# Side-chain replacements in a nanobody against a Periconia EthD protein

The starting design is a 119-residue nanobody (VHH) with no reliably predicted position on its target, an EthD domain-containing protein from Periconia. Nothing is measured in the lab: the structures and the effect of each replacement are all computed.

Target sequence, possibly a single domain: MSTSTAKPAVIITCLYPRVPEFSFNTDYYLSTHIPLAKELWGPLGMGRVSVAEVTGSPDYAYKITIEFKDLESWETALEDESTRRLGDDGKNFTNSKPVFIAGNVIG

Starting nanobody: EVQLVESGGGLVQPGGSLRLSCAASGFLDDTYRLSWVRQAPGKGLEWVSYITVLRGRTNYADSVKGRFTISRDNSKNTLYLQMNSLRAEDTASYYCAREDVLTPEIDVWGQGTLVTVSS

A model of the two together, with the target as the first chain:
């Protein structure tokens, strides 16, 4: 259930660094990888996901904002066996290893 | 670039204690865990313990449970292994290692520090 009135307790920032020979298949990412993430992590507490192309930073090409129910849910998602499919799927759209940063919502 | 540098090894008597340190440089995001792995002379690698970056959850090999404690000081980006009640079979080179939880594999190794447990 998506609750438009509920504030998430945790926001996850996923960043894809610009690496040498950087490549990123955005069509695959949006049409296959993100739906897979929603399928696997939705039952584990994942909420809204926003994907943005970075405009000014030389260090990062894409940033994704992921809302999660709480930090425990995010930790559970990272350690769930099915999450290996998301990690393995990376080779199908990019040569960049993403960085994940979690934060508790305080405002 | 992430680098891991171990210290604190040495000679200790059976029943003694030793604390190993691993100074991490570079960025460690939520998807990593830090591990201690050891190699006894002439033997293969044996995983000892890990601690996760996200929430500091720990796990231990059965051979060290109750005797070893892994911990992390986030402010110093330093990993520790407190080793108590040491036994001769704990003699090994101890390595600090970084492992990605999403695609489990060790991708950064330290140089190792030698622990010798002997009378």
């Amino acid at each position: 259930m998506s609750t438009s009135t509920a504030k998430p307790a945790v926001i996850i920032t996923c960043l894809y660094p610009r690496v040498p020979e950087f490549s990123f298949n955005t069509d695959y990412y949006l049409s296959t990888h993100i739906p897979l993430a929603k399928e696997l992590w939705g039952p584990l507490g994942m909420g809204r996901v926003s994907v943005a192309e970075v405009t000014g930073s030389p260090d990062y090409a894409y940033k994704i904002t992921i809302e999660f129910k709480d930090l425990e849910s995010w930790e559970t998602a990272l350690e769930d066996e099915s999450t290996r499919r998301l990690g393995d799927d990376g080779k199908n759209f990019t040569n960049s290893k993403p960085v994940f940063i979690a934060g508790n919502v305080i405002g | 670039e992430v680098q891991l540098v171990e210290s604190g090894g040495g000679l200790v008597q059976p029943g003694g204690s030793l604390r190993l340190s691993c100074a991490a440089s570079g960025f460690l995001d939520d998807t990593y865990r830090l591990s201690w792995v050891r190699q006894a002379p002439g033997k293969g690698l044996e995983w000892v313990s890990y601690i996760t970056v996200l929430r500091g959850r720990t796990n231990y090999a059965d051979s060290v449970k109750g005797r070893f404690t892994i911990s992390r000081d986030n402010s110093k980006n330093t990993l520790y292994l407190q080793m108590n009640s040491l036994r001769a079979e704990d003699t090994a080179s101890y390595y600090c290692a970084r492992e990605d939880v999403l695609t489990p594999e060790i991708d950064v190794w330290g140089q190792g520090t030698l622990v010798t447990v002997s009378s």

Residues are numbered sequentially along each chain, without an antibody numbering scheme. Each candidate is made from, and compared with, the best design so far, called the parent sequence.

## D29E

The nanobody's Asp29, in CDR1, has no assignable contacts and becomes glutamate. Predicted engagement of the target is essentially unchanged. The replacement keeps the negative charge on a longer side chain, but the nanobody's position stays uncertain, and the parent sequence is retained.

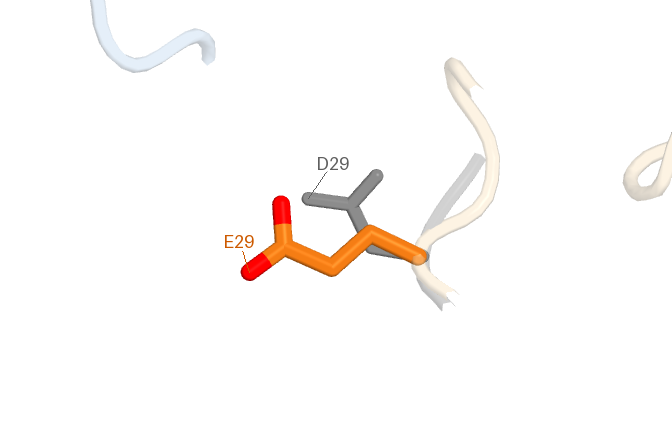
D29E, with the old binder laid onto the new pose, the old side chain gray and the new one orange; target residues would be blue, but none is close enough to draw. The close-ups each come from a single predicted structure, whose polar contacts are dashed; the text goes by what most predictions agree on, which may be fewer bonds.

## L54F

Leu54, in the nanobody's CDR2, also has no known partner and becomes phenylalanine. The computed effect on binding is neutral. The aromatic ring yields no dependable pose, and the replacement is set aside.

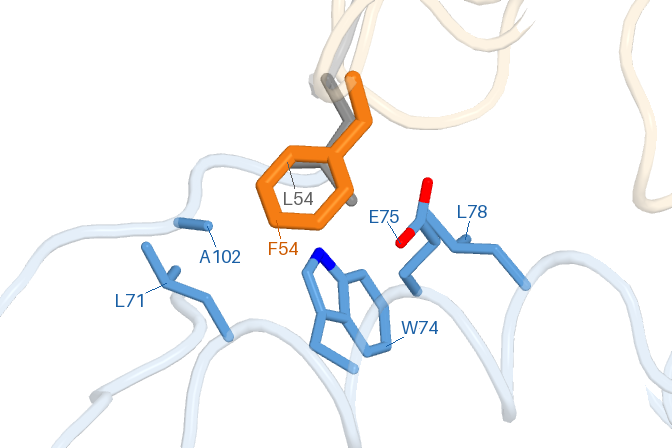
L54F with target residues Leu71, Trp74, Glu75, Leu78 and Ala102.

## D30R and V101F

This candidate reverses the charge of the nanobody's Asp30 in CDR1 and enlarges Val101 in CDR3, neither of which has defined contacts. It is predicted to associate less readily than the parent sequence. With two changes and no trustworthy pose, the cause cannot be assigned. Both are dropped.

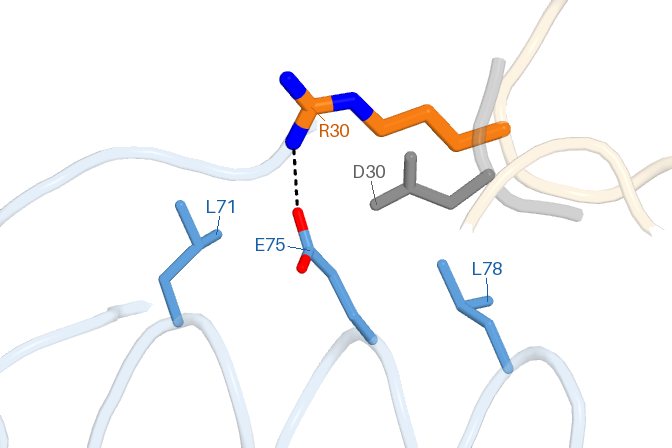
D30R with target Leu71, Glu75 and Leu78, the old binder laid onto the new pose.

## T52A and R57N

In the nanobody's CDR2, Thr52 gives up its hydroxyl and Arg57 its positive charge; their partners are unknown. Predicted engagement wanes. The pose remains unresolved, so contacts cannot explain the decline, and neither replacement is kept.

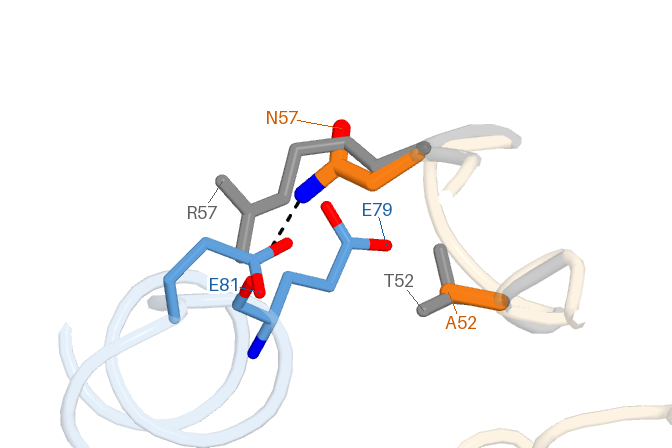
T52A and R57N with target Glu79 and Glu81, the old binder laid onto the new pose.

## T31S

The nanobody's Thr31, in CDR1 and without established contacts, loses a methyl group to become serine. The modelled effect on binding is favorable, and T31S enters the parent sequence.

The nanobody now has a defined pose, in which Ser31 lightly brushes target Leu78 and Lys97. Such faint contacts hardly explain the gain. The smaller, unbranched side chain may let CDR1 settle against the target.

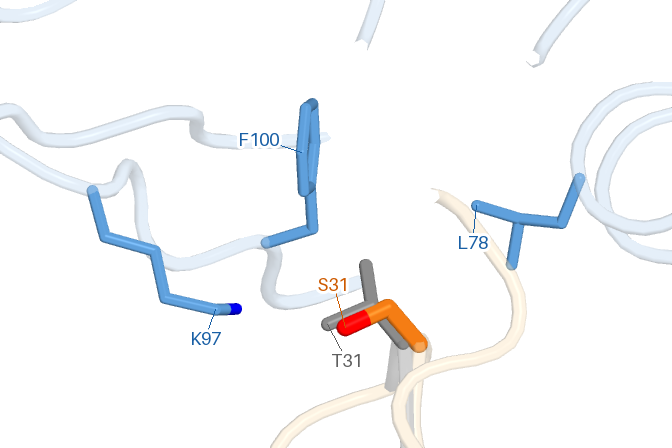
T31S with target Leu78, Lys97 and Phe100.

## D100Q

The nanobody's Asp100, in CDR3, forms a salt bridge with Lys97 in a target loop and is exchanged for uncharged glutamine. The candidate is expected to associate less readily than the parent sequence.

Gln100 only grazes target Pro98. CDR3 gains some packing elsewhere, but CDR1 loses hydrogen bonds to target Trp74 and the Phe100 backbone, along with packing on Ile101. The charge pair probably helps hold both loops in place, and Asp100 stays.

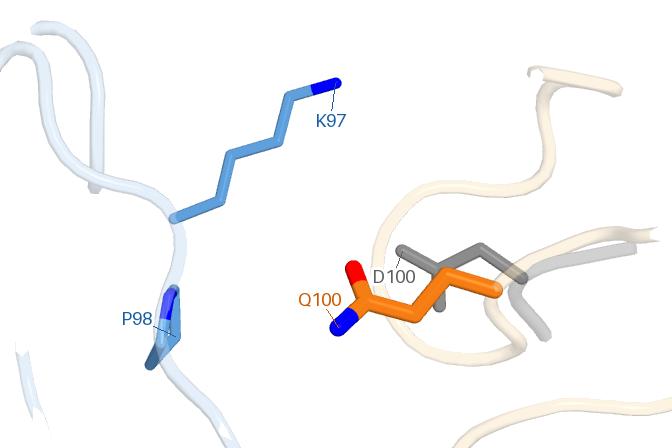
D100Q with target Lys97 and Pro98.

## D30L and R55W

The nanobody's Asp30 hydrogen-bonds to target Trp74 and to the backbone of Phe100 and Ala102, while packing along that strand. Its Arg55, in CDR2, lies against target Leu71 and Glu75 and forms a salt bridge with the latter. They become leucine and tryptophan, respectively.

Predicted engagement falls sharply, and the pose is no longer reliable. Two loops lose polar side chains at once, so either replacement could be responsible. Both are discarded.

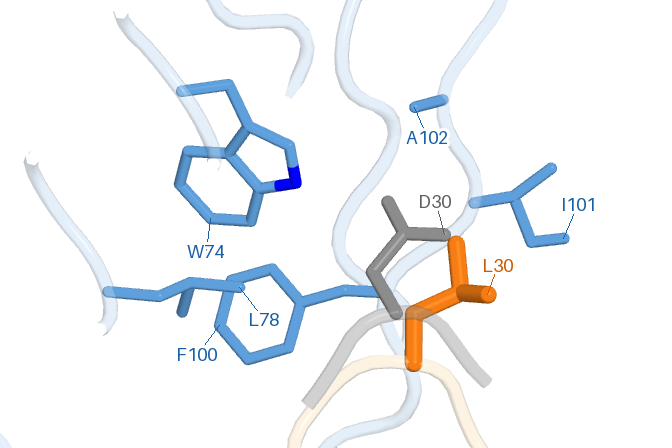
D30L with target Trp74, Leu78, Phe100, Ile101 and Ala102.

## D30V

Here the nanobody's Asp30 alone, with the same bonds to target Trp74 and the strand, becomes valine. The computed effect on binding is detrimental, and the pose again becomes uncertain. Valine has no side-chain hydrogen bonds to offer, and this parent sequence may depend on those of aspartate. Asp30 is retained.

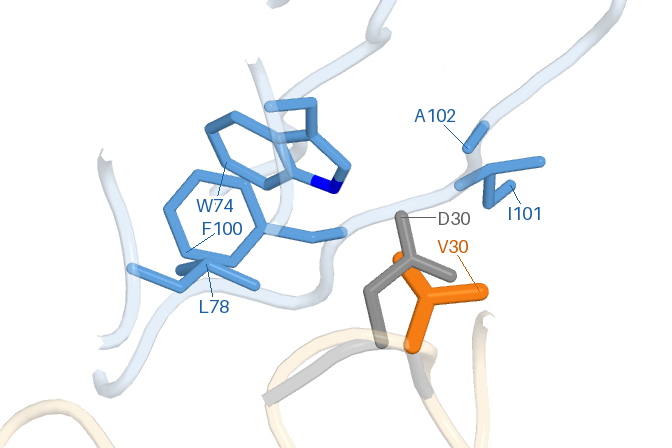
D30V with target Trp74, Leu78, Phe100, Ile101 and Ala102.

## R55L

The nanobody's Arg55, which rests on target Leu71 and pairs with Glu75, becomes leucine. This candidate is predicted to associate more readily, and R55L is carried forward.

Leu55 packs against Leu71, Glu72 and Glu75 on a target helix, and its backbone hydrogen-bonds to Glu75. Nearby, the nanobody's Thr52 gains packing on target Glu75, and its Arg57 gains hydrogen bonds to target Thr76 and the Glu72 backbone. A compact nonpolar side chain seems to seat CDR2 more closely, outweighing the lost salt bridge.

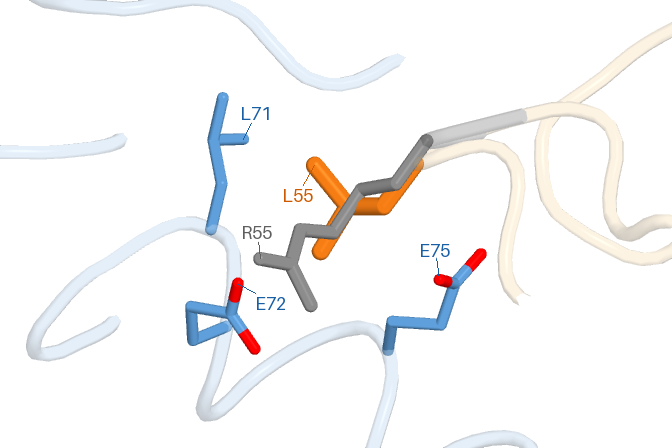
R55L with target Leu71, Glu72 and Glu75.

## T52V

The nanobody's Thr52 packs on target Glu75 and hydrogen-bonds to it. Valine has nearly the same shape, with a methyl in place of the hydroxyl. Modelled engagement drops steeply, and no dependable pose remains.

Because the size hardly changes, the hydroxyl is probably what matters: a carboxylate at an interface is costly to cover without a hydrogen-bond donor. The earlier decline with T52A and R57N is consistent with this. Thr52 stays.

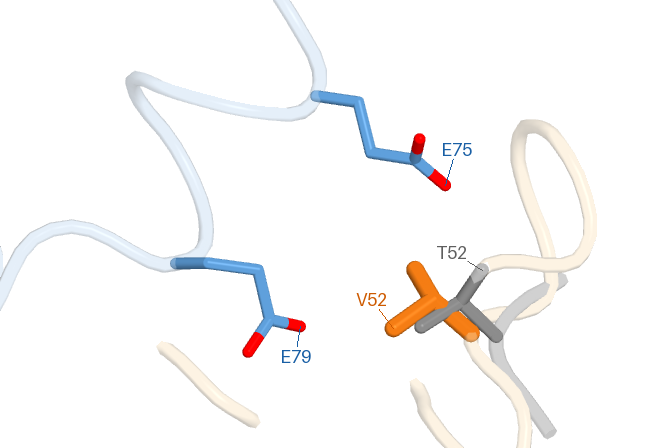
T52V with target Glu75 and Glu79.

## P104G

Pro104, in the nanobody's CDR3, packs on target Arg84 and is replaced by glycine. The predicted effect on binding is favorable, and P104G joins the parent sequence.

Gly104 makes only glancing contact with target Arg84, but the nanobody's neighboring Thr103 now packs on target Gly87. Meanwhile, its Asp29 loses a hydrogen bond to the target's Phe100 backbone. Removing the rigid proline ring may free CDR3 to lie better along the helix.

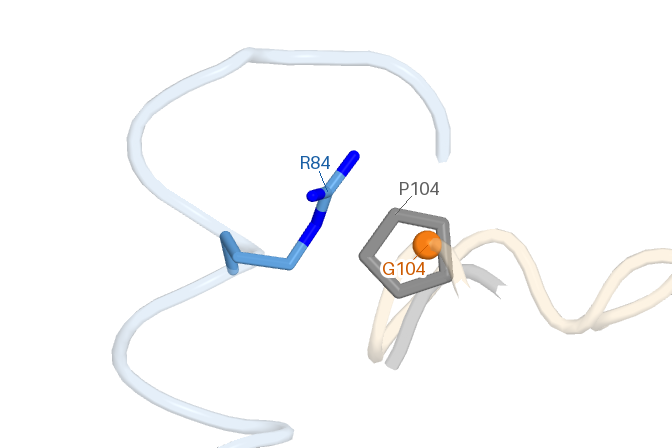
P104G with target Arg84.

## D30V with Leu55 and Gly104

The nanobody's Asp30 still bonds to target Trp74 and the backbone of Phe100 and Ala102, and valine is tried in this newer parent sequence. The candidate is expected to associate about as readily, so Asp30 remains.

Val30 packs on target Trp74, Phe100, Ile101 and Ala102, and bonds to Trp74 through its own backbone. Other CDR1 contacts form, while CDR2 and CDR3 each lose some packing. The same replacement was harmful earlier, which suggests that R55L and P104G have left the pose less dependent on this aspartate.

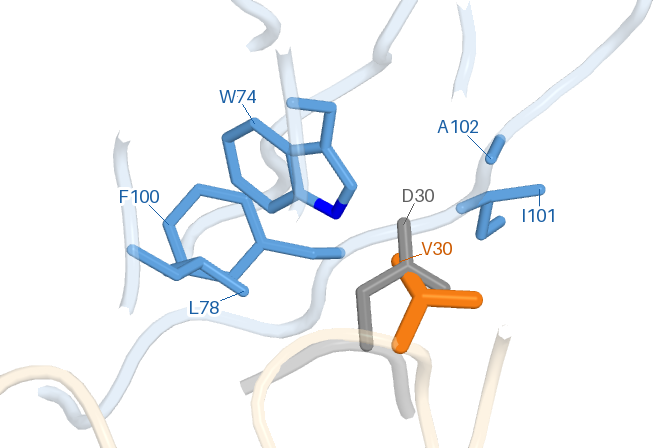
D30V with target Trp74, Leu78, Phe100, Ile101 and Ala102.

## Y50H

Tyr50, in the nanobody's CDR2, just reaches target Glu79 and becomes histidine. Predicted engagement holds steady. His50 is equally marginal against that glutamate, so the position probably contributes little with either ring. The parent sequence is unchanged.

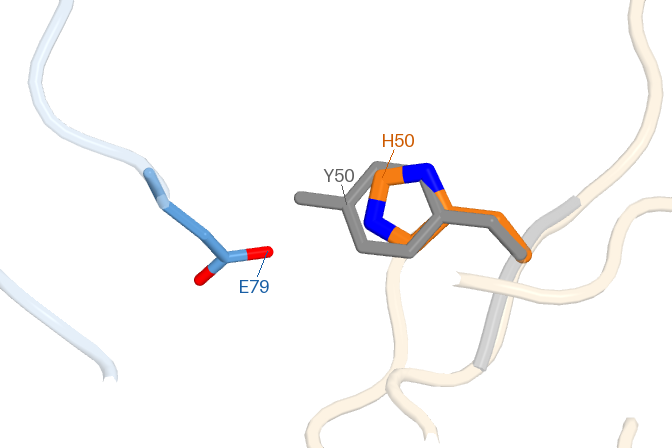
Y50H with target Glu79.

## D29L

The nanobody's Asp29 packs on Val99 and Phe100 of the target strand and becomes leucine. The computed effect on binding is strongly detrimental.

Leu29 finds no lasting contact, and the adjacent Asp30 loses its hydrogen bonds to target Trp74 and Phe100. New packing elsewhere does not compensate. Nonpolar neighbors evidently do not guarantee a fit for leucine; an acidic residue may help shape CDR1, although the neutral D29E result came without a defined pose. Asp29 is kept.

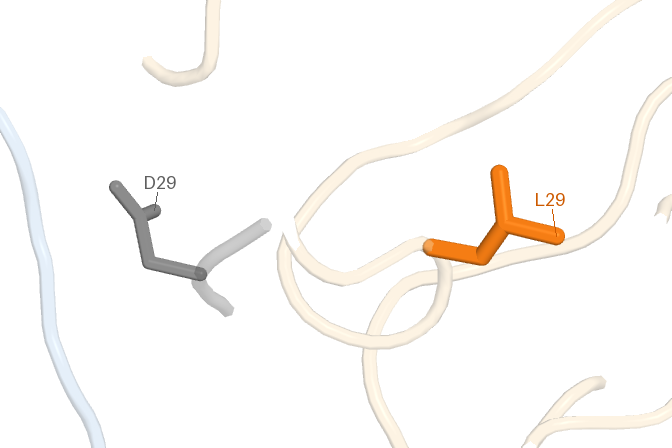
D29L, with the old binder laid onto the new pose and no target residue close enough to draw.

## L28I and V101M

The nanobody's Leu28, in CDR1, has no persistent target contact and becomes isoleucine. Its Val101, which skims target Leu78 and Arg84, becomes methionine. The candidate is predicted to associate more readily, and both replacements are carried forward.

Ile28 also stays clear of the target, whereas Met101 packs on target Leu78 and Glu79. The nanobody's Ser31 gains packing on target Leu78 and Phe100, though Asp30 loses packing on the strand, Tyr32 loses a hydrogen bond to target Lys97, and Arg33 approaches the like-charged target Arg84. Methionine's flexible reach is a plausible benefit, but neither replacement is tested alone.

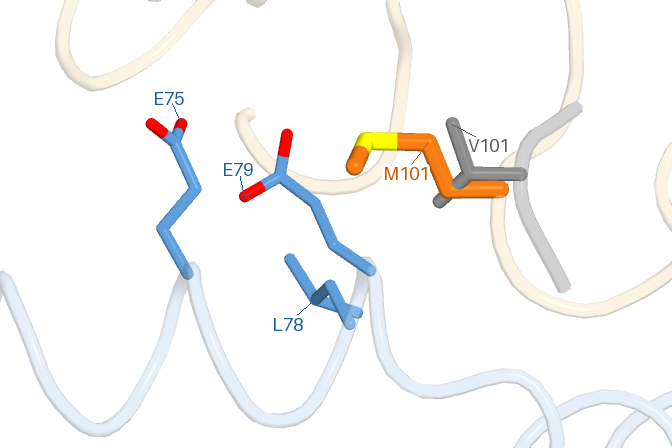
V101M with target Glu75, Leu78 and Glu79.

## V53I

Val53, in the nanobody's CDR2, lies at the fringe of target Glu75 and becomes isoleucine. Modelled engagement is about the same. The extra carbon leaves the contact just as faint, apparently adding no useful packing, and Val53 is retained.

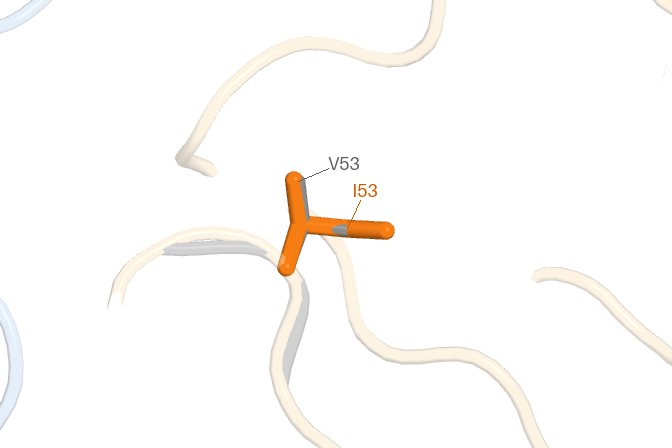
V53I, with no target residue close enough to draw.

## T103Q

The nanobody's Thr103 rests on target Gly87 and becomes glutamine. The predicted effect on binding is neutral. Gln103 keeps that contact, the nanobody's Leu102 gains packing on target Trp41, and its Arg33 is no longer close to target Arg84. These shifts bring no clear benefit, suggesting that either polar side chain serves here. The replacement is not adopted.

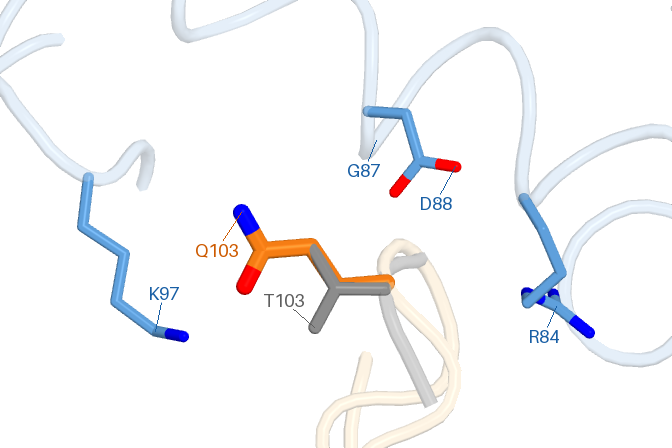
T103Q with target Arg84, Gly87, Asp88 and Lys97.

## The resulting design

The best design carries L28I, T31S, R55L, V101M and P104G. It is predicted to bind far better than the starting nanobody, with a confidently modelled interface.

Final sequence: EVQLVESGGGLVQPGGSLRLSCAASGFIDDSYRLSWVRQAPGKGLEWVSYITVLLGRTNYADSVKGRFTISRDNSKNTLYLQMNSLRAEDTASYYCAREDMLTGEIDVWGQGTLVTVSS

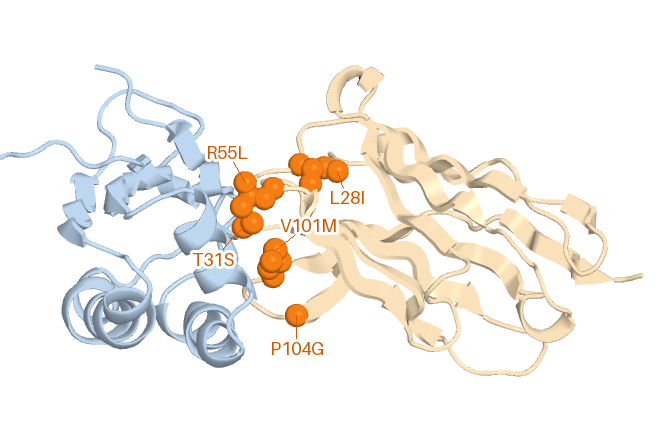
The whole final complex, with the target pale blue, the binder pale orange and side chains that differ from the start as orange spheres.

## What this target wants from a binder

The predictions favor polar partners around target Glu75, with nonpolar packing alongside. In CDR2, Thr52 supplies a hydrogen bond to it, and Arg57 forms salt bridges with both target Glu75 and Glu79. Leu54 and Leu55 cover target Leu71 while their backbones bond to Glu75.

Along the target strand from Val99 to Ala102, the predictions favor a closely fitting CDR1, with aspartate at 29, backbone hydrogen bonding from residue 30 and a small serine at 31. Aspartate is the safer choice at 30, since valine is tolerated only in a later parent sequence.

In CDR3, they favor a negative charge facing target Lys97, supplied by Asp100 and joined by Asp107. The nanobody's Met101 and Leu102 provide nonpolar cover for target Leu78, and flexible glycine is preferred to proline at 104.

The changes to avoid, by these predictions, are removing the nanobody's hydroxyl at 52, neutralizing its Asp100, placing leucine at 29, and combining leucine at 30 with tryptophan at 55. The replacements tried at nanobody positions 50, 53 and 103 make little computed difference.